The target is the chaperone modulatory protein CbpM from Gammaproteobacteria: MTPVLIELTIEEFTQATDLSRDSLMQMVEEGILVPGQKSGQWRFQAQLVARARRASRLHRDLGIDWSGIALALELLDELEQTRRENRRLRQRLGRFLED

The starting binder is an antibody Fv: VH: EVQLVQSGAEVKKPGESLKISCKGSGYTSNLYAIGWVRQMPGKGLEWMGDISMYTLAIYYSEKFKVQVTISADKSISTAYLQWSSLKASDTAMYYCARTHILGRSDDIYWGQGTLVTVSS VL: DIVMTQTPLSLSVTPGQPASISCRSSQSLLRSNGSNLLHWYLQKPGQSPQLLIYEGSNRFEGVPDRFSGSGSGTDFTLKISRVEAEDVGVYYCMQNSSDPYTFGQGTKVEIK

Co-folded model of the target and the binder:
Amino acid sequence: MTPVLIELTIEEFTQATDLSRDSLMQMVEEGILVPGQKSGQWRFQAQLVARARRASRLHRDLGIDWSGIALALELLDELEQTRRENRRLRQRLGRFLED
Amino acid sequence: EVQLVQSGAEVKKPGESLKISCKGSGYTSNLYAIGWVRQMPGKGLEWMGDISMYTLAIYYSEKFKVQVTISADKSISTAYLQWSSLKASDTAMYYCARTHILGRSDDIYWGQGTLVTVSS
Amino acid sequence: DIVMTQTPLSLSVTPGQPASISCRSSQSLLRSNGSNLLHWYLQKPGQSPQLLIYEGSNRFEGVPDRFSGSGSGTDFTLKISRVEAEDVGVYYCMQNSSDPYTFGQGTKVEIK
Repeated sequence: MTPVLIELTIEEFTQATDLSRDSLMQMVEEGILVPGQKSGQWRFQAQLVARARRASRLHRDLGIDWSGIALALELLDELEQTRRENRRLRQRLGRFLED
Repeated sequence: EVQLVQSGAEVKKPGESLKISCKGSGYTSNLYAIGWVRQMPGKGLEWMGDISMYTLAIYYSEKFKVQVTISADKSISTAYLQWSSLKASDTAMYYCARTHILGRSDDIYWGQGTLVTVSS
Repeated sequence: DIVMTQTPLSLSVTPGQPASISCRSSQSLLRSNGSNLLHWYLQKPGQSPQLLIYEGSNRFEGVPDRFSGSGSGTDFTLKISRVEAEDVGVYYCMQNSSDPYTFGQGTKVEIK
């Protein structure tokens, strides 16, 4: 059995992220953050701090609602996946092409 | 083709105000932010804060939040960094950097730097 | 704030020999899509920082293939397979995973 990462209560998580409780609740509602539960209370793995801050930055910089941010994050993940595959394919093609 | 041109070097006395600029050109999208980076003499790089050129929303790192004001004029693609009362400890090189709002990590450009010297 | 710790802080290298720079972050920089938000910059004497490696391992356009980045999560390495005179300067790792963006302390690379 492997030790688990540090888990934060919502109070600790708001302090660590310096984000409002309302914003964090919206992120959970939209699936941007997926916390666990213990005794009926949310428990946030510490690694979610960076994800919450990144989502908050996008929300601030784009000025769109949280449902739009959730969609944007999903699309950005797919875009980066596609870009990585494109780079991999071009690298393989470069080995076969005589420039 | 993307260029960030910063205003020239400044020599100031403690207590004086200062506003430096970063003017962008060579791109057609407003989906970018302008960040300000301080480099104290002989020291490393520190991100001070940034402004979205799309919404004009501003982020300040906690260290700099009360020390500087970040602003922009979208109509001339220019961001500003401003002090109301300079201190000798503000002596540094200040860079602006253009980042993509959607987080494209390879879409970054740097200004040439503005040297600010504050001495009695 | 995410703390970025570079080792070594100074490196003196014989021309043509390899160099290796380590960067450790206080929090994971790995995104859910498998990308690491860790980047390497070089600041040559008297110049602005210039991007070398983005997202852990991708060389920026125009960067020679003697530069490579590796690592994931919290531990990252920049390698220069054969150091040249033009490679002199200060190397920084940088994260843009979380506000505020932070840099490592820098590693000064010199030719001896």

The site is largely helical and rich in arginine. One stretch presents R53, R54, R57 and R60, followed by the acidic D61 and hydrophobic L62, while another runs from L76 to R87. Binder residues carry H: or L: for the heavy or light chain, target residues have no prefix, and numbering is sequential along each chain.

Nothing here is measured: the structures and the effects on binding all come from a model. Each round makes one mutation in the template, which is the best design so far.

## Round 1: H:L31F

What happens when H:L31F puts an aromatic ring in CDR-H1?

Predicted affinity stays about the same. The leucine only grazes target L62, whereas phenylalanine rests against it. The closer hydrophobic contact brings no clear benefit, and the template keeps its leucine.

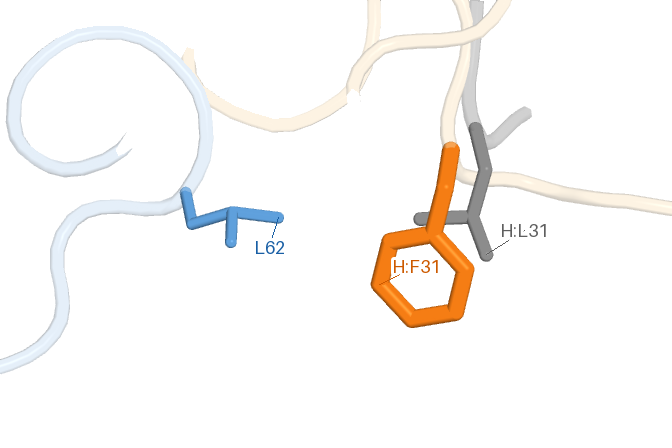
H:L31F beside target L62, with the old side chain gray, the new one orange and the target blue. Throughout, dashed lines are the polar contacts of just the one model drawn; some don't hold up in repeat predictions, and the text doesn't count them.

## Round 2: H:Y54N

How does H:Y54N, from a ring to a small amide in CDR-H2, fare?

It ranks lower and is dropped. Tyrosine lies against target L62, while the asparagine variant cannot be placed reliably. A short polar side chain probably makes a poor cover for that leucine.

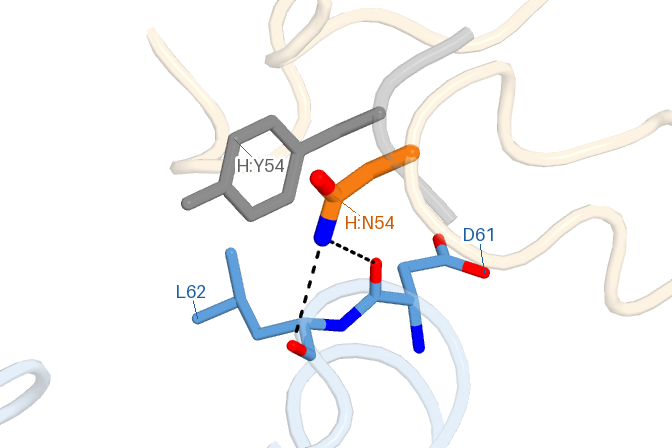
H:Y54N with target D61 and L62.

## Round 3: H:I58Y

What does H:I58Y, farther along CDR-H2, do?

It is predicted to be tolerated, with no gain. Both side chains only brush target R60. Elsewhere, H:D50 gains a salt bridge to R60, and L:R31 and L:N33 engage E80, yet the ranking holds and the template is unchanged.

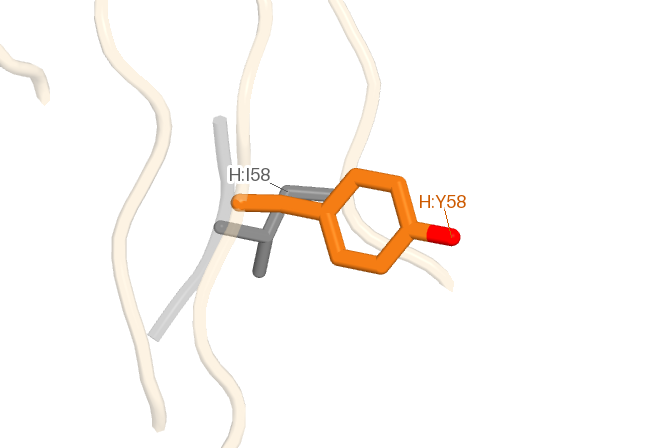
H:I58Y, with no target residue near enough to draw.

## Round 4: L:N33H

Does L:N33H in CDR-L1 alter the prediction?

The variant ranks about level with the template. Asparagine sits against target D77 and makes a backbone hydrogen bond to R84. Histidine keeps D77, loses that bond and reaches Q81. The trade appears even and is not adopted.

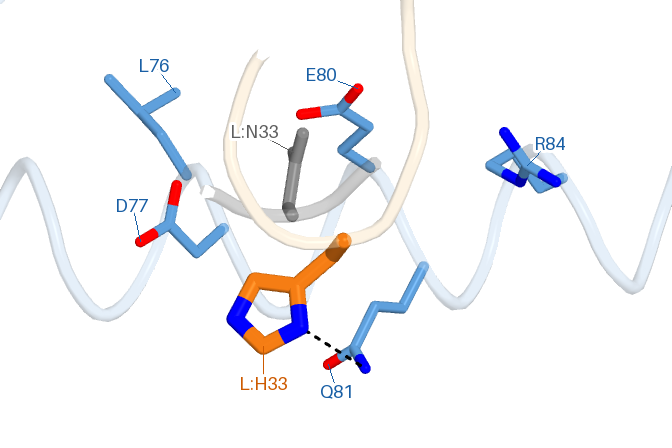
L:N33H among target L76, D77, E80, Q81 and R84.

## Round 5: H:T55N

What follows when H:T55N exchanges one polar CDR-H2 residue for another?

Predicted affinity increases, and H:T55N enters the template. Both residues hydrogen-bond to the backbone of target R60 and D61, and asparagine actually gives up threonine's contact with L62.

The benefit may come from adjustments elsewhere. H:D50 moves its salt bridge from R57 to R60, the H:L102 backbone bonds to R54, and L:Q27 bonds to R53, although light-chain packing against R54 and D77 is lost.

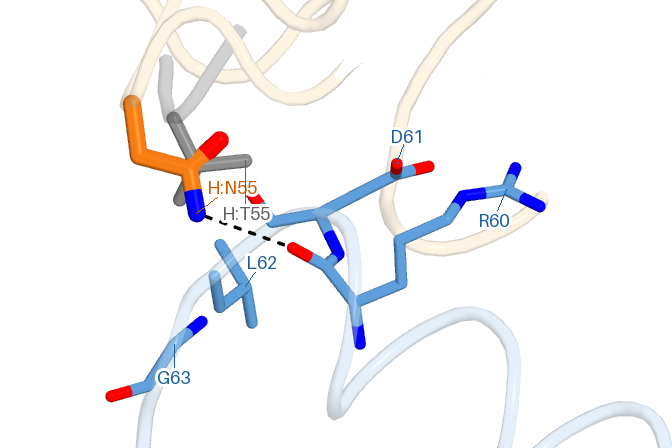
H:T55N beside target R60, D61, L62 and G63.

## Round 6: H:S52V

How does the design respond to H:S52V in CDR-H2?

It is predicted to bind far worse, so serine stays. The serine nestles against target D61 and hydrogen-bonds to its backbone. The variant yields no dependable structure, but valine lacks the hydroxyl and adds a branch, which probably costs the bond and crowds the site.

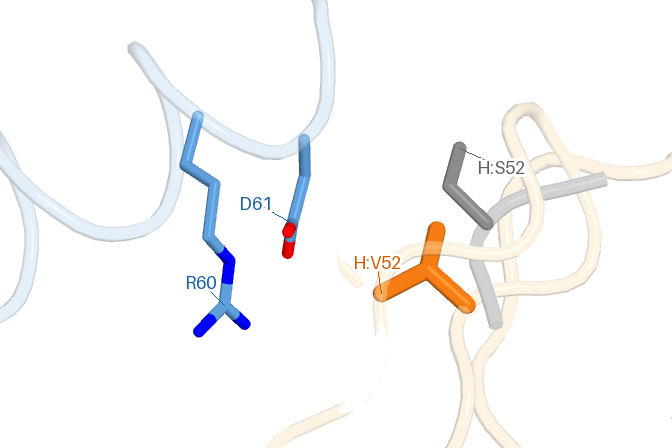
H:S52V with target R60 and D61.

## Round 7: H:I101V

What is the effect of H:I101V, which trims one carbon from CDR-H3?

Predicted affinity decreases, and isoleucine is retained. Both residues touch target D61 and L62, though valine may fill the space less completely. Farther away, H:D50 regains its bridge to R57, while L:Q27 and L:S98 lose hold of R53, which could also contribute.

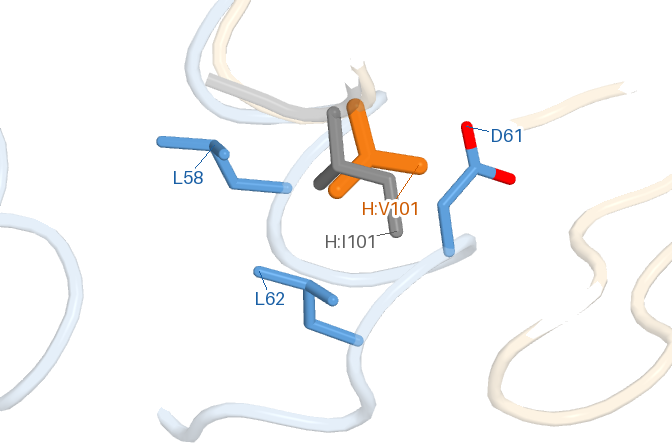
H:I101V near target L58, D61 and L62.

## Round 8: H:Y59T

Where does H:Y59T, a smaller hydroxyl-bearing residue in CDR-H2, rank?

It ranks lower than the template and is set aside. Tyrosine packs against target R60, and the threonine variant has no trustworthy pose. A ring offers a broad face to arginine's long side chain, which threonine presumably cannot match.

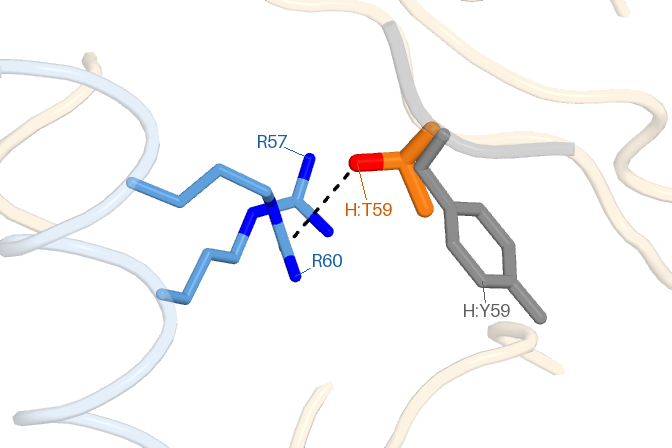
H:Y59T with target R57 and R60.

## Round 9: H:Y59R

What about a long, positive side chain at the same position, H:Y59R?

This is predicted to be severely damaging, and tyrosine remains. The model cannot settle on a complex, so the new contacts are unknown. A likely cause is that the ring against target R60 gives way to a charge that repels both R60 and nearby R57.

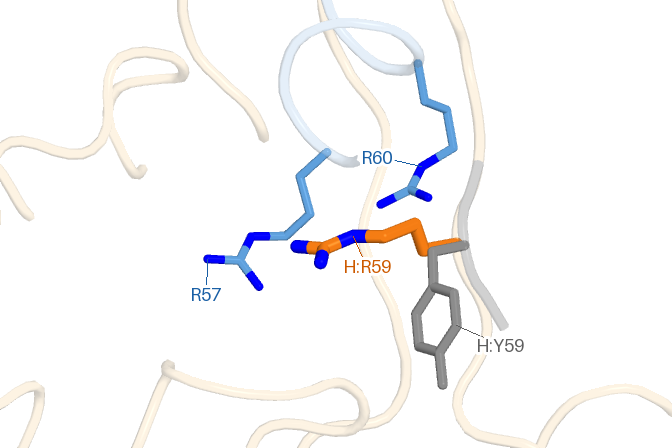
H:Y59R with target R57 and R60.

## Round 10: H:S52H

Histidine can form hydrogen bonds, so how does H:S52H compare with the template?

It ranks far lower and is discarded. No reliable pose shows what replaces the serine's bond to the target D61 backbone. Polarity alone seems insufficient, perhaps because a ring cannot fit where the small hydroxyl does.

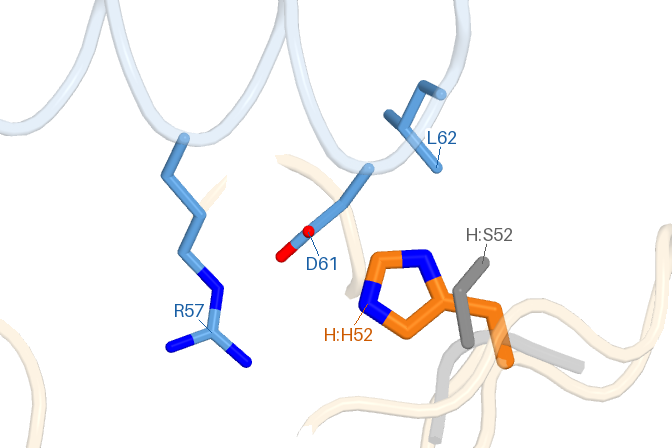
H:S52H near target R57, D61 and L62.

## Round 11: H:N55K

What does H:N55K do in CDR-H2?

Predicted affinity decreases sharply, so asparagine is kept. It bonds to the backbone of target R60 and D61, whereas the lysine variant's placement is uncertain. Lysine may be too long to reproduce those bonds, and it brings positive charge toward R60.

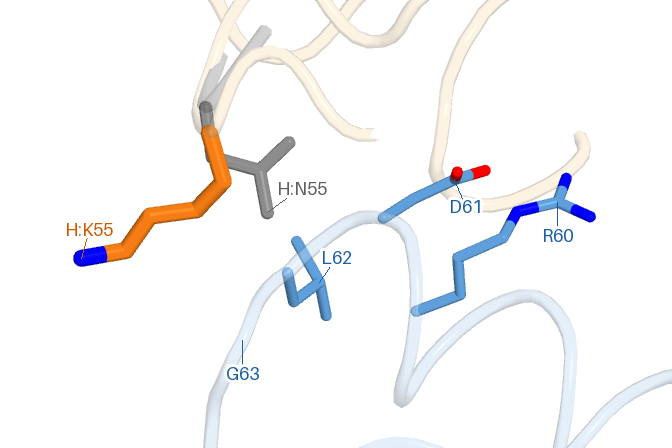
H:N55K beside target R60, D61, L62 and G63.

## Round 12: H:S52R

How does a positive charge introduced by H:S52R fare?

The variant is predicted to bind much worse and is not kept. Serine's partner, target D61, could in principle pair with arginine, but no convincing complex emerges. Valine, histidine and arginine differ in chemistry and are all larger than serine, which suggests that space is the constraint.

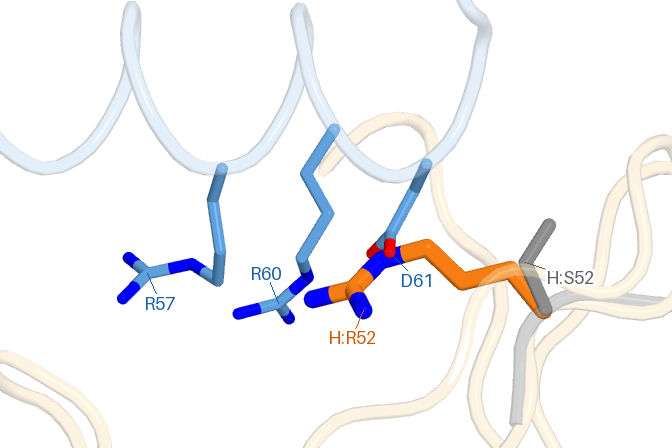
H:S52R laid onto the earlier design's pose, with target R57, R60 and D61.

## Round 13: L:N58H

What comes of L:N58H in CDR-L2?

Predicted binding is essentially unchanged, and the template stands. In this template asparagine scarcely reaches target R87, while histidine both packs against it and hydrogen-bonds to it. H:D50 also recovers its bridge to R57. Added contacts evidently need not raise a design's rank.

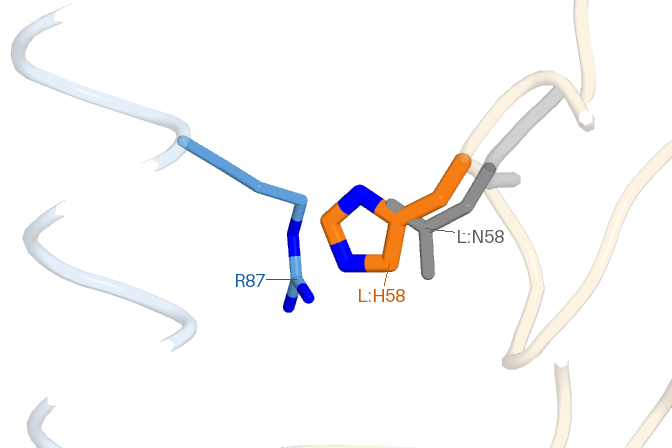
L:N58H beside target R87.

## Round 14: L:R31Y

What happens when L:R31Y replaces a charge with a ring in CDR-L1?

The design is predicted to bind better and becomes the template. Arginine forms a salt bridge with target E80 but sits near the positive R54. Tyrosine instead lies against A50, R51 and R54 and hydrogen-bonds to R54. Relief of repulsion and added packing plausibly outweigh the lost bridge.

Around it, L:L30 meets Q47, L:S32 bonds to R51 and the H:G103 backbone bonds to R54, while L:Q27 releases R53.

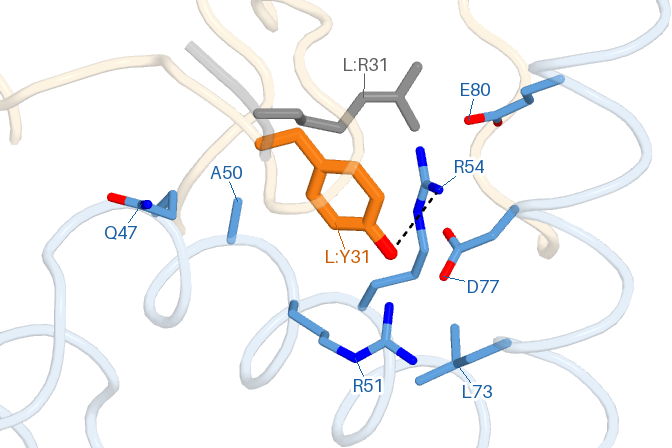
L:R31Y among target Q47, A50, R51, R54, L73, D77 and E80.

## Round 15: L:Y101R

And the opposite exchange in CDR-L3, L:Y101R?

It is predicted to be advantageous and is carried forward. The contacts do not explain why: tyrosine packs against and hydrogen-bonds to target R57, whereas arginine merely puts a like charge near it. Elsewhere, L:E55 no longer lies close to the similarly acidic E80, which might help, but the H:G103 bond to R54 disappears.

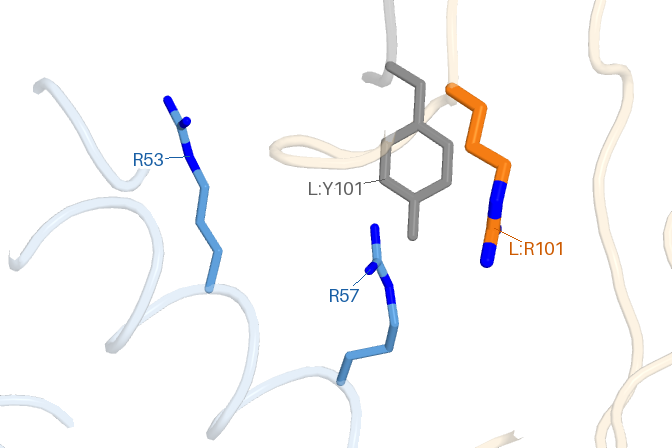
L:Y101R with target R53 and R57.

## Round 16: H:Y59D

How does a negative charge in CDR-H2, H:Y59D, affect the ranking?

The variant ranks lower, leaving tyrosine in place. Aspartate keeps contact with target R60 and forms salt bridges with R57 and R60, while other shifts include the loss of the L:N33 bond to E80. Together with the threonine and arginine results, this suggests that the ring's broad packing is worth more here than charge pairing.

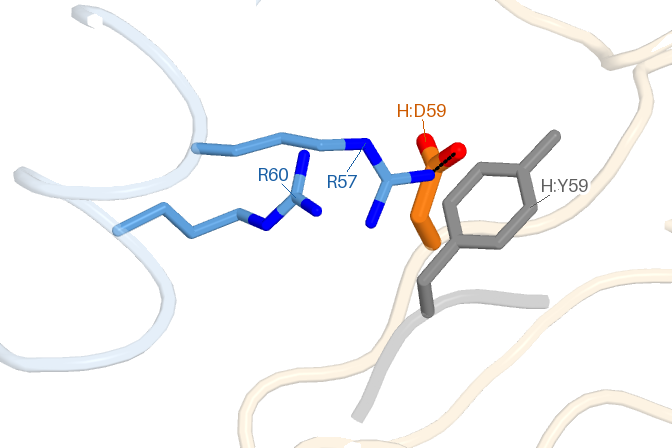
H:Y59D with target R57 and R60.

## Round 17: L:S32N

What does the slightly larger side chain of L:S32N do in CDR-L1?

It is predicted to be tolerated but no better, so serine stays. Serine touches and hydrogen-bonds to target R51. Asparagine loses the bond but spreads across Q47, L48 and R51, and L:Y31 picks up a bond to R51, possibly compensating.

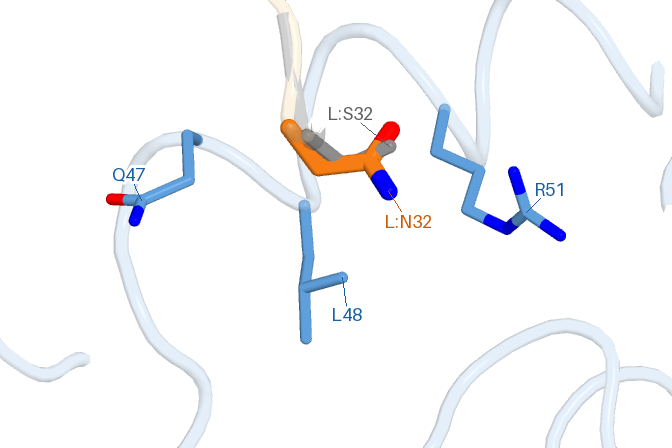
L:S32N near target Q47, L48 and R51.

## Round 18: L:S97Y

What results from placing a ring in CDR-L3 with L:S97Y?

Predicted affinity decreases steeply, and the mutation is rejected. Serine hydrogen-bonds to target R53, while tyrosine lies against A50 instead. L:S32 also loses its packing against R51, though L:S35 gains a bond to R84. The ring probably sacrifices a useful polar contact and displaces its neighbours.

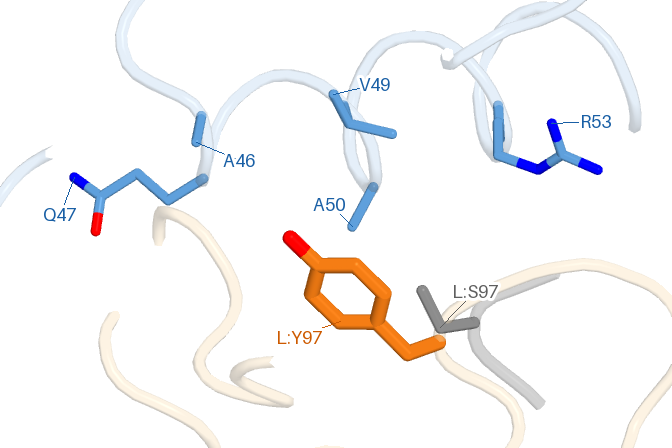
L:S97Y among target A46, Q47, V49, A50 and R53.

## What the predictions favor

The best design combines H:T55N + L:R31Y + L:Y101R, ranks far higher than the start and has a confidently modelled interface: VH: EVQLVQSGAEVKKPGESLKISCKGSGYTSNLYAIGWVRQMPGKGLEWMGDISMYNLAIYYSEKFKVQVTISADKSISTAYLQWSSLKASDTAMYYCARTHILGRSDDIYWGQGTLVTVSS VL: DIVMTQTPLSLSVTPGQPASISCRSSQSLLYSNGSNLLHWYLQKPGQSPQLLIYEGSNRFEGVPDRFSGSGSGTDFTLKISRVEAEDVGVYYCMQNSSDPRTFGQGTKVEIK

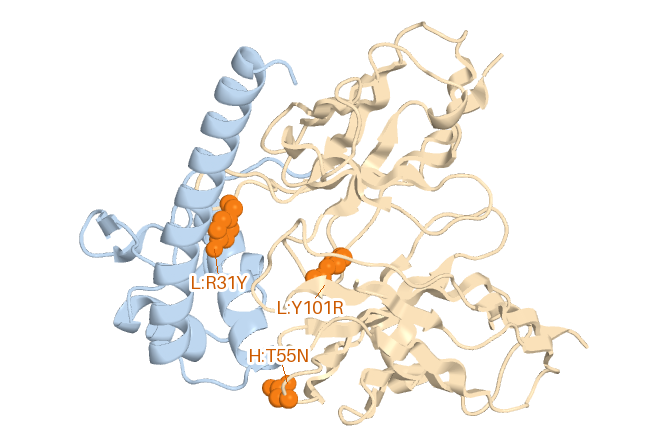
The whole final complex, with the target pale blue, the binder pale orange and the side chains that differ from the start as orange spheres.

Around target R60, D61 and L62, the predictions favor compact polar residues that bond to the backbone, namely H:S52 and H:N55. Larger side chains supply the surrounding packing, with H:Y54 against L62, H:Y59 against R60 and H:I101 against D61 and L62. The acidic H:D50 and L:D99 form salt bridges with target arginines, although no round tests them.

On the light chain, the model prefers an aromatic L:Y31 against A50, R51 and R54, and a small L:S97 that bonds to R53. It also prefers L:R101 to tyrosine, for reasons that remain unclear.

The predictions argue against enlarging H:S52 or L:S97, placing a positive charge at H:N55 or H:Y59, and shrinking H:Y54, H:Y59 or H:I101. Despite its many arginines, this target appears to reward close fit more consistently than charge matching.